User: The target is a response regulator transcription factor from Betaproteobacteria: MTERITILVVEDQDFMRRALRDLLQSAYPDAAIIEAADGARALELCRSRSPQLVLMDVGLSDANGVDLTAQIKEMLPETAVIVVSQHAGQTYVERAGAAGAFAYITKDSVYRELLPTVCRALGPAVSGGGHRDPQ

The starting nanobody, numbered sequentially, is: EVQLVESGGGLVQTGGSLRLSCTASGSISSILVIGWYRQVPGTQYELVAGIFGDDITIYEDSVKGRFTISRDNAKNTLYLQMNSLKPEDTGMYYCAGLDKSSYSDSWGQGTQVTVSS

Computed backbone of the complex, before any changes:
Amino acid sequence: MTERITILVVEDQDFMRRALRDLLQSAYPDAAIIEAADGARALELCRSRSPQLVLMDVGLSDANGVDLTAQIKEMLPETAVIVVSQHAGQTYVERAGAAGAFAYITKDSVYRELLPTVCRALGPAVSGGGHRDPQ
Amino acid sequence: EVQLVESGGGLVQTGGSLRLSCTASGSISSILVIGWYRQVPGTQYELVAGIFGDDITIYEDSVKGRFTISRDNAKNTLYLQMNSLKPEDTGMYYCAGLDKSSYSDSWGQGTQVTVSS
Repeated sequence: MTERITILVVEDQDFMRRALRDLLQSAYPDAAIIEAADGARALELCRSRSPQLVLMDVGLSDANGVDLTAQIKEMLPETAVIVVSQHAGQTYVERAGAAGAFAYITKDSVYRELLPTVCRALGPAVSGGGHRDPQ
Repeated sequence: EVQLVESGGGLVQTGGSLRLSCTASGSISSILVIGWYRQVPGTQYELVAGIFGDDITIYEDSVKGRFTISRDNAKNTLYLQMNSLKPEDTGMYYCAGLDKSSYSDSWGQGTQVTVSS
């Protein structure tokens, strides 16, 4: 039985969360794509499901996604966390990195960078979907 | 906030075609994610086809190869070309999108598609 990949999407905007889920599910048809709308649920799912990858929005209603990233990396050191944020700038990138994030993606660039970044984070053992993003 | 208006639904026989249109009140190019959704009664909306960012297209598995989503930024219009229609494609189709700057989603009122056997 092949290892099933679990990806957690943490995003409080319902439409965006569903869009990200649909994009990831299209690229990784065999993966379990699970969702959290807030930080408390995200931590609960990390404890119960031990996802291989977490897509973490910074601006959650109950928490800061960078702080959550640090908590998740302490709990699950092998889990890759990709931070997604409306903010650009080296200070934000450095804080995400210090918290243990695998990568930092701005929402302006998410359509170009998400799937390649997820592919890098999951490594060569996991096949992506059939389509590549244009660069 | 962007306003979305759908058109092009109707009654069609199995194997037929329809083209749905969705016109935006603002610039459609400012929309981070836009797509066509259909509602399963009593449940959540399901994505039929969507455009993420500028040019990433996503299709639900059951419509791949039959439906084509496209966008005309000059006309502020999103299209869904629906070919080889089947009775299971019957439903209310909504245009919806997420505006990049306000981070707020907008939904049209829906257009009915009915596919007879």

Where does it sit?

Reply: It lies across a mostly helical face of the target, where nonpolar Phe15, Met16, Ala19 and Leu23 are bordered by Glu11, Gln13, Asp22, Lys107 and Tyr111. All structures and outcomes here are computed by structure prediction, and none is confirmed experimentally. Each mutant is built on and compared with the template, the best nanobody so far.

User: What does p.Ile58Leu do in CDR2?

Reply: The modelled interaction gets much weaker. Ile58 rests against the target's Leu23 and Ser26, whereas the mutant cannot be placed reliably. Leucine is equally large but branches farther from the backbone, so shape probably matters here.

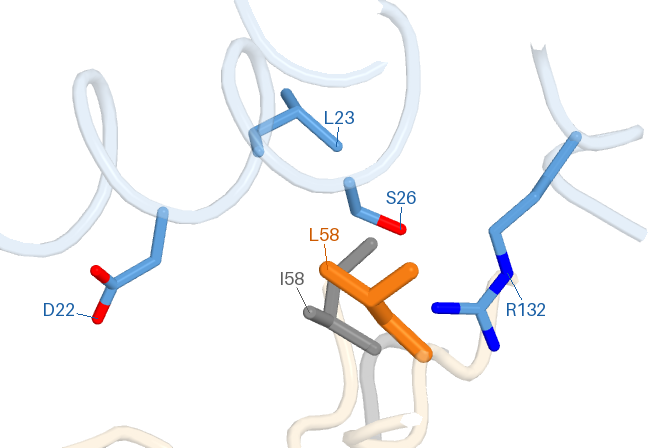
p.Ile58Leu near target Leu23 and Ser26, with the old side chain gray, the new orange and target residues blue. Only one of the repeated predictions is pictured each time, with dashes for its possible hydrogen bonds; the description keeps to bonds found in a majority of the models.

User: And p.Leu32Gly in CDR1?

Reply: It is predicted to be very harmful. Leu32 covers the target's Met16, and with glycine no dependable complex emerges. Removing the side chain may both expose that methionine and loosen the loop.

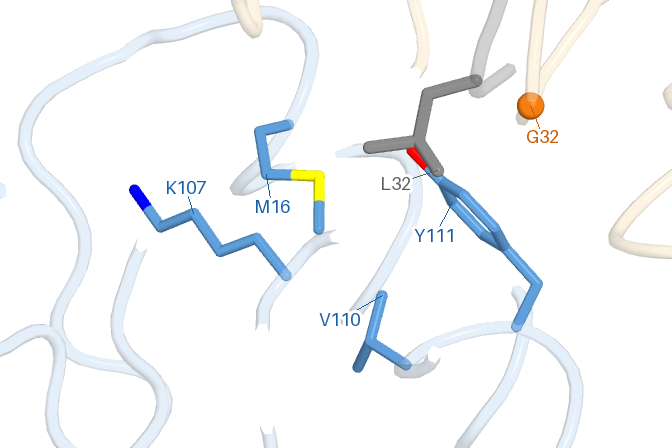
p.Leu32Gly beside target Met16 and Lys107.

User: What about p.Phe52Leu and p.Asp54Ser in CDR2, with p.Ala96Pro and p.Asp105Arg in CDR3?

Reply: Together they greatly weaken the modelled interaction, leaving the arrangement uncertain. In the template, Phe52 meets target Ala19, Leu23 and Tyr111, Ala96 and Asp105 touch target Phe15, and Asp105 hydrogen-bonds to target Gln13. Asp54 has no steady partner. No single replacement can be blamed.

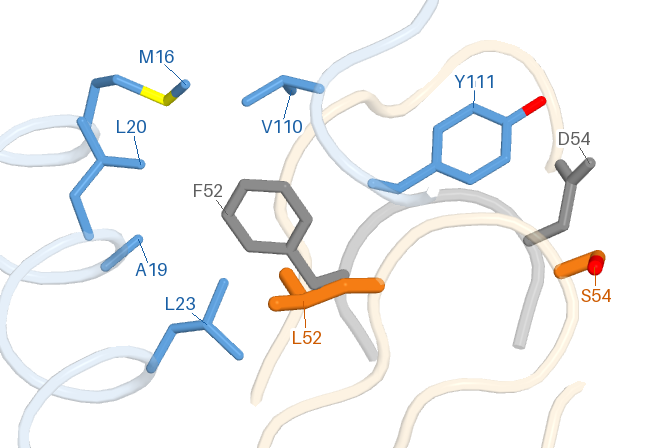
p.Phe52Leu and p.Asp54Ser overlaid on the template's pose, near target Leu23 and Tyr111.

User: How does p.Gly97Ile fare in CDR3?

Reply: The prediction is that it is harmful. Both residues only graze the target's Phe15, so the contacts do not explain the loss.

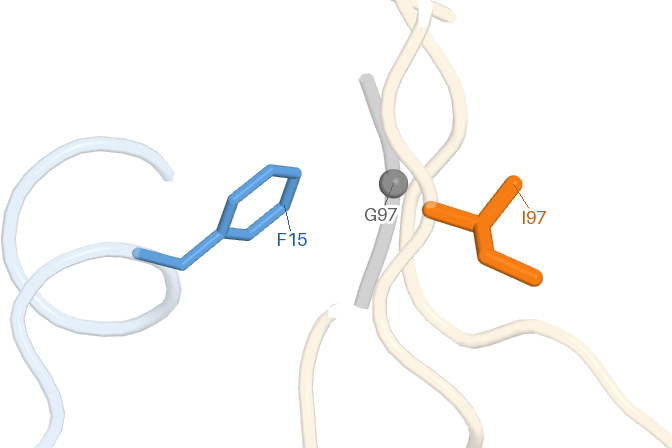
p.Gly97Ile beside target Phe15.

User: And p.Asp55Gly in CDR2?

Reply: A much weaker interaction is modelled, with no trustworthy placement. Asp55 has no lasting target contact, so the cause may be indirect, perhaps extra loop flexibility.

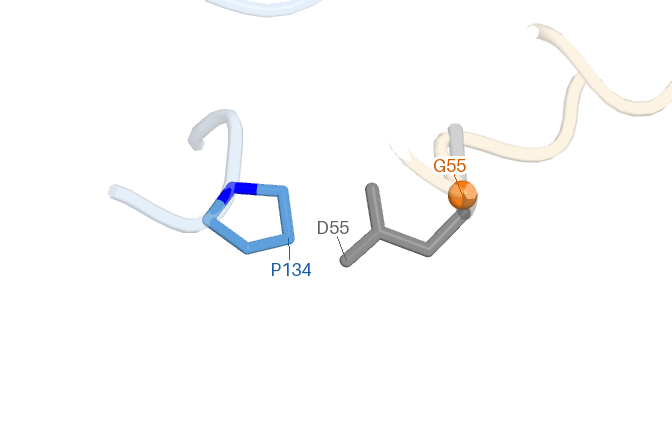
p.Asp55Gly overlaid on the template's pose, near target Pro134.

User: What happens with p.Ile31Phe, p.Phe52Trp, p.Lys100Arg and p.Ser104Arg, spread over the CDRs?

Reply: This set is predicted to be helpful and becomes the template. Trp52 keeps phenylalanine's partners and also reaches the target's Met16, Leu20 and Val110, while the nanobody's Leu32 picks up Val110. Phe31 makes no steady contact, Arg100 brushes target Asp108 and Tyr111, and Arg104 brushes target Gln13. The larger ring plausibly fills the hydrophobic patch better, but its contribution is not isolated.

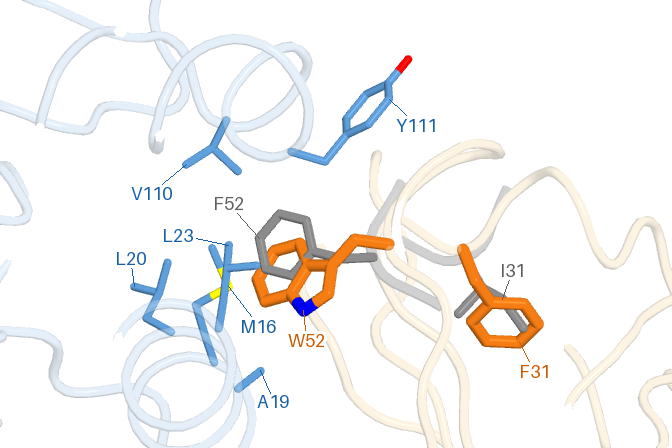
p.Phe52Trp and p.Ile31Phe with target Met16, Leu20, Val110 and Tyr111.

User: What does p.Tyr103Lys do in CDR3?

Reply: It weakens the modelled interaction. Tyr103 hydrogen-bonds to the target's Glu11 and Lys107 and lies against them, Gln13 and Met16. Lys103 offers only a backbone hydrogen bond to target Gln13. Elsewhere, the nanobody's Val33 gains target Ala19, and its Gln44 loses a hydrogen bond to target Arg18. A flexible, charged chain apparently cannot replace the ring and hydroxyl.

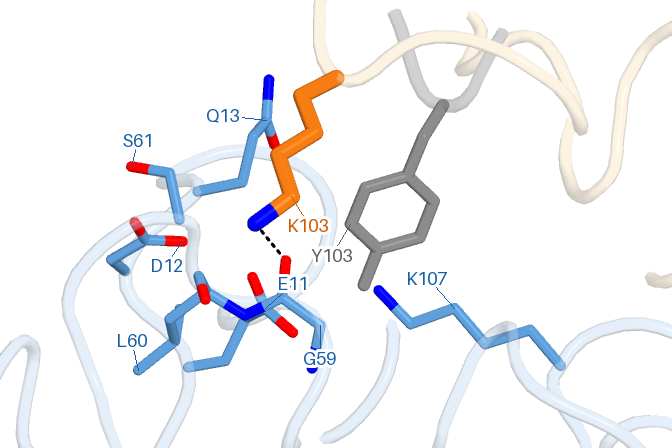
p.Tyr103Lys among target Glu11, Gln13 and Lys107.

User: And p.Asp54Pro in CDR2?

Reply: The modelled interaction gets stronger, so Pro54 joins the template. Aspartate hardly reaches the target's Tyr111, while proline sits against it, and that closer contact may explain the gain. The nanobody's Arg100 also settles against target Asp108, although its Leu32 loses Val110 and its Gln44 loses the bond to Arg18.

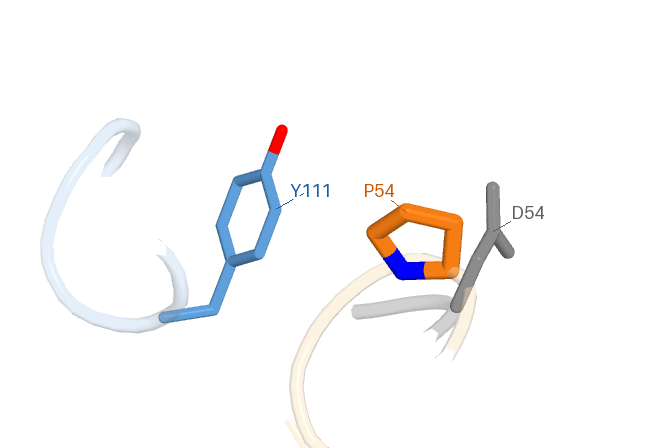
p.Asp54Pro beside target Tyr111.

User: What about p.Pro54Met, p.Ile56Phe, p.Tyr103Val and p.Asp105Ile?

Reply: The combination is predicted to be severely harmful, and no clear binding mode remains. Pro54 and Ile56 in CDR2 both lean on the target's Tyr111. In CDR3, valine and isoleucine cannot make the side-chain hydrogen bonds to target Glu11, Lys107 and Gln13, a likely part of the cost.

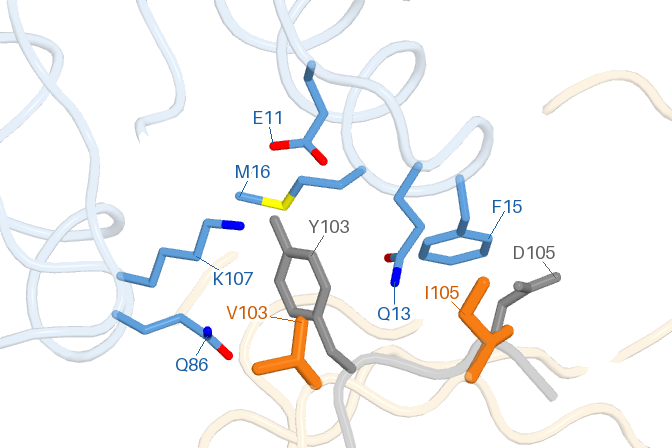
p.Tyr103Val and p.Asp105Ile near target Glu11, Gln13, Phe15 and Lys107.

User: And p.Trp52Ile, p.Gly53Asn, p.Pro54Met and p.Ile56Tyr, all in CDR2?

Reply: The modelled interaction becomes far weaker, without a credible position for the nanobody. Isoleucine probably cannot span Trp52's patch on the target, from Met16 to Val110, but the other replacements simultaneously change residues facing target Tyr111.

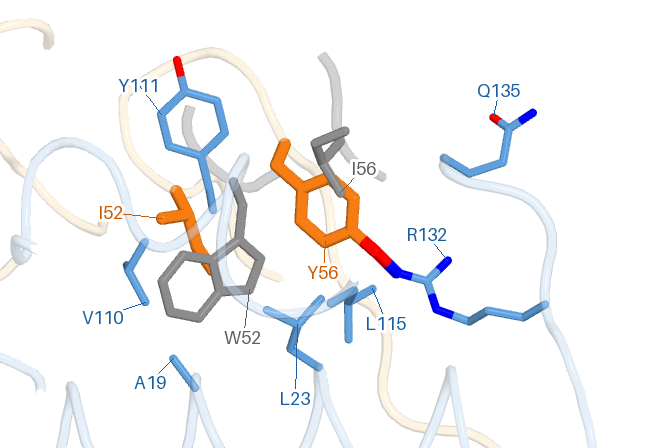
p.Trp52Ile and p.Ile56Tyr near target Leu23, Val110 and Tyr111.

User: How about p.Trp52Ile, p.Ile58Asn, p.Leu98Met and p.Arg104Asn?

Reply: Great harm is predicted, and the docking is unresolved. Besides losing the tryptophan, this mutant puts a polar amide where Ile58 meets target Asp22, Leu23 and Ser26. In CDR3, it alters Leu98, which covers target Gln13, Phe15 and Met16, and the peripheral Arg104. Lost hydrophobic contact is a plausible cause.

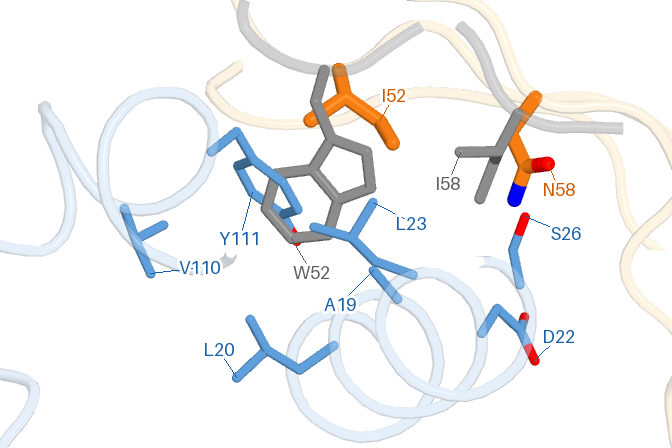
p.Trp52Ile and p.Ile58Asn near target Ala19, Leu23 and Ser26.

User: What does p.Ile56Leu do in CDR2?

Reply: It is predicted to be helpful and enters the template. Ile56 touches the target's Tyr111, while Leu56 reaches Leu23 as well. The nanobody's Leu32 also gains target Asp108. Leucine's more distant branch seems to suit this spot, although the same swap is unfavorable at position 58.

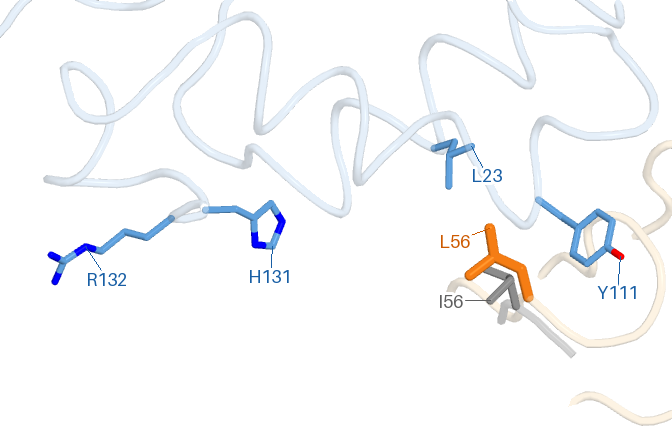
p.Ile56Leu with target Leu23 and Tyr111.

User: And p.Val33Thr, p.Ile58Val, p.Ala96Gln and p.Tyr103Asn, across the CDRs?

Reply: They make the modelled interaction much weaker. The nanobody shifts: Thr33 rests on target Phe15, and Val58 moves to target Phe15, Arg18 and Ala19. Gln96 has no steady partner, and Asn103 trades tyrosine's hydrogen bonds for contact with target Gln86. Trp52 leaves target Leu23 for Lys107, and framework Tyr37 loses target Phe15. The new contacts apparently do not compensate.

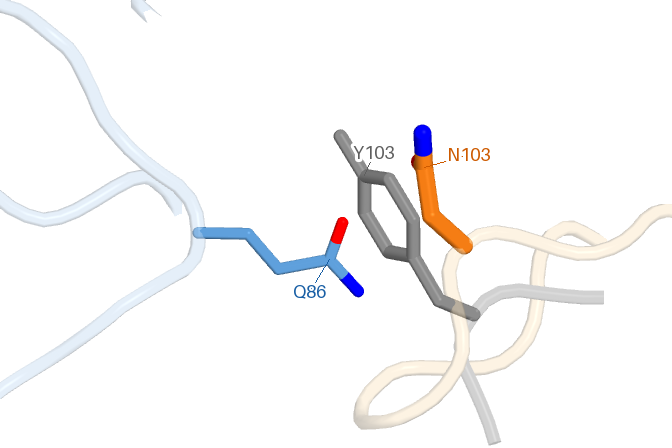
p.Tyr103Asn near target Gln86, with the template overlaid on the mutant's pose.

User: What about p.Pro54Glu in CDR2?

Reply: It is predicted to be harmless but no better, so proline stays. Glu54 still lies against the target's Tyr111 and adds a hydrogen bond to it. Since glutamate matches proline, reaching that tyrosine seems more important than rigidity or avoiding negative charge.

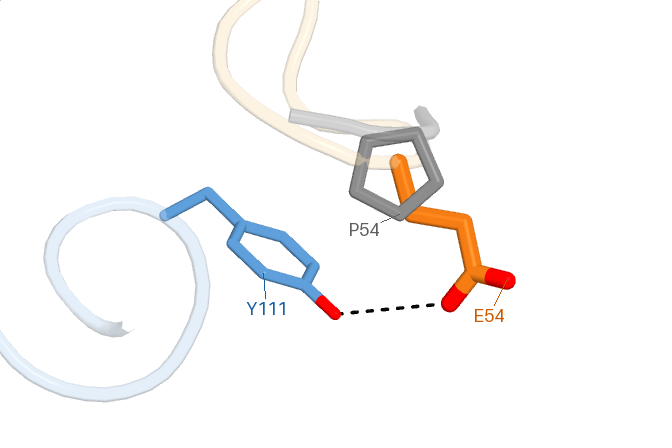
p.Pro54Glu beside target Tyr111.

User: And p.Leu32Phe in CDR1, with p.Gly53Val, p.Pro54Asn and p.Asp55Glu in CDR2?

Reply: The modelled interaction weakens sharply. Phe32 keeps target Lys107 and Asp108 and adds Met16, Val53 and Asn54 rest on target Tyr111, and Glu55 has no steady contact. However, the nanobody's Trp52 loses target Leu20. Added bulk may unseat the tryptophan, though the responsible replacement is unclear.

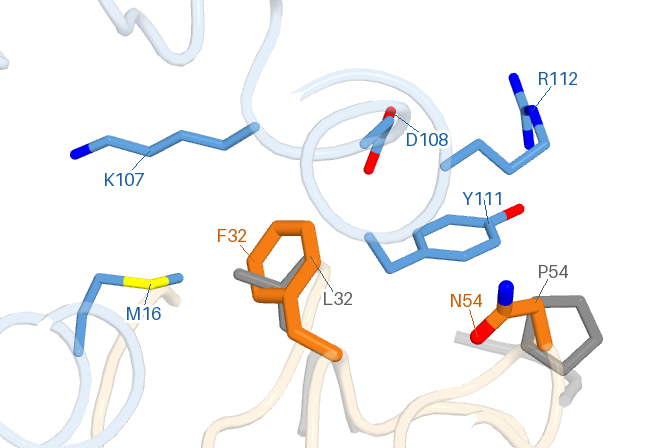
p.Leu32Phe and p.Pro54Asn near target Met16, Lys107, Asp108 and Tyr111.

User: What does p.Asp105Tyr do in CDR3?

Reply: It is predicted to be very harmful. Tyrosine still touches the target's Phe15 but lacks aspartate's hydrogen bond to target Gln13, and the nanobody's Tyr103 no longer nestles against target Glu11. The small carboxylate probably helps hold this loop in place.

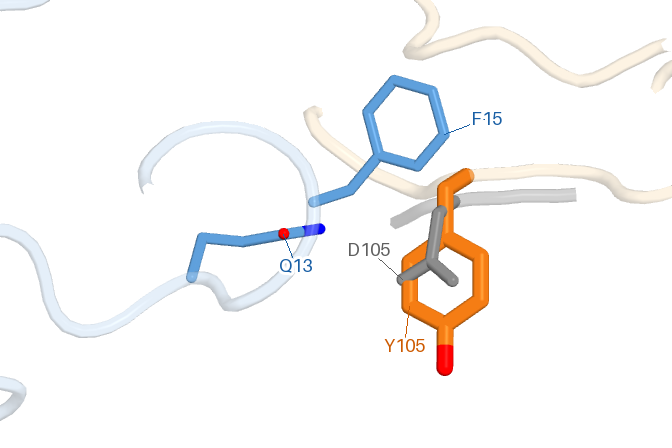
p.Asp105Tyr beside target Gln13 and Phe15.

User: Which design is best overall?

Reply: The template carrying p.Ile31Phe, p.Phe52Trp, p.Asp54Pro, p.Ile56Leu, p.Lys100Arg and p.Ser104Arg has a confidently modelled interface and a far stronger predicted interaction than the start.

Its sequence is: EVQLVESGGGLVQTGGSLRLSCTASGSISSFLVIGWYRQVPGTQYELVAGIWGPDLTIYEDSVKGRFTISRDNAKNTLYLQMNSLKPEDTGMYYCAGLDRSSYRDSWGQGTQVTVSS

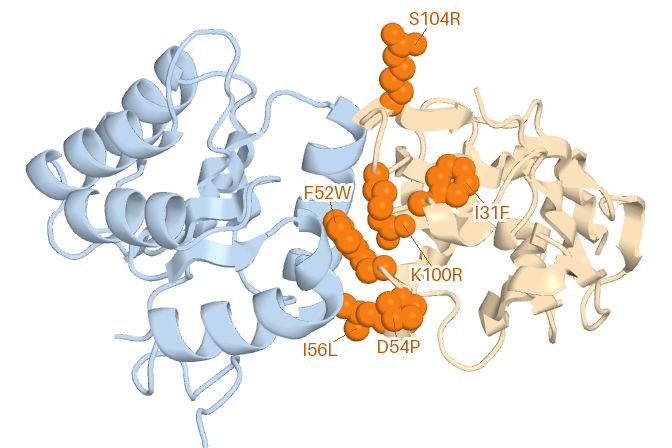
The final complex, with the target pale blue, the nanobody pale orange and side chains that differ from the start as orange spheres.

User: What does this target want from a binder?

Reply: The predictions favor a closely fitted hydrophobic center. The nanobody's Trp52 spans the target's Met16, Ala19, Leu20, Leu23, Val110 and Tyr111, with Leu56 and Ile58 closing around Leu23, and proline or glutamate at 54 against Tyr111. Target Phe15 is enclosed by the nanobody's Tyr37, Ala96, Leu98 and Trp107.

At the edge, they favor Tyr103 bonded to target Glu11 and Lys107, and Asp105 bonded to target Gln13. Arg100 forms a salt bridge with target Asp108, though its own worth is unknown.

They disfavor glycine at nanobody positions 32 and 55, leucine at 58, isoleucine at 97, and giving up the hydrogen bonds at 103 or 105. Every combination that shrinks the aromatic residue at 52 also fares badly.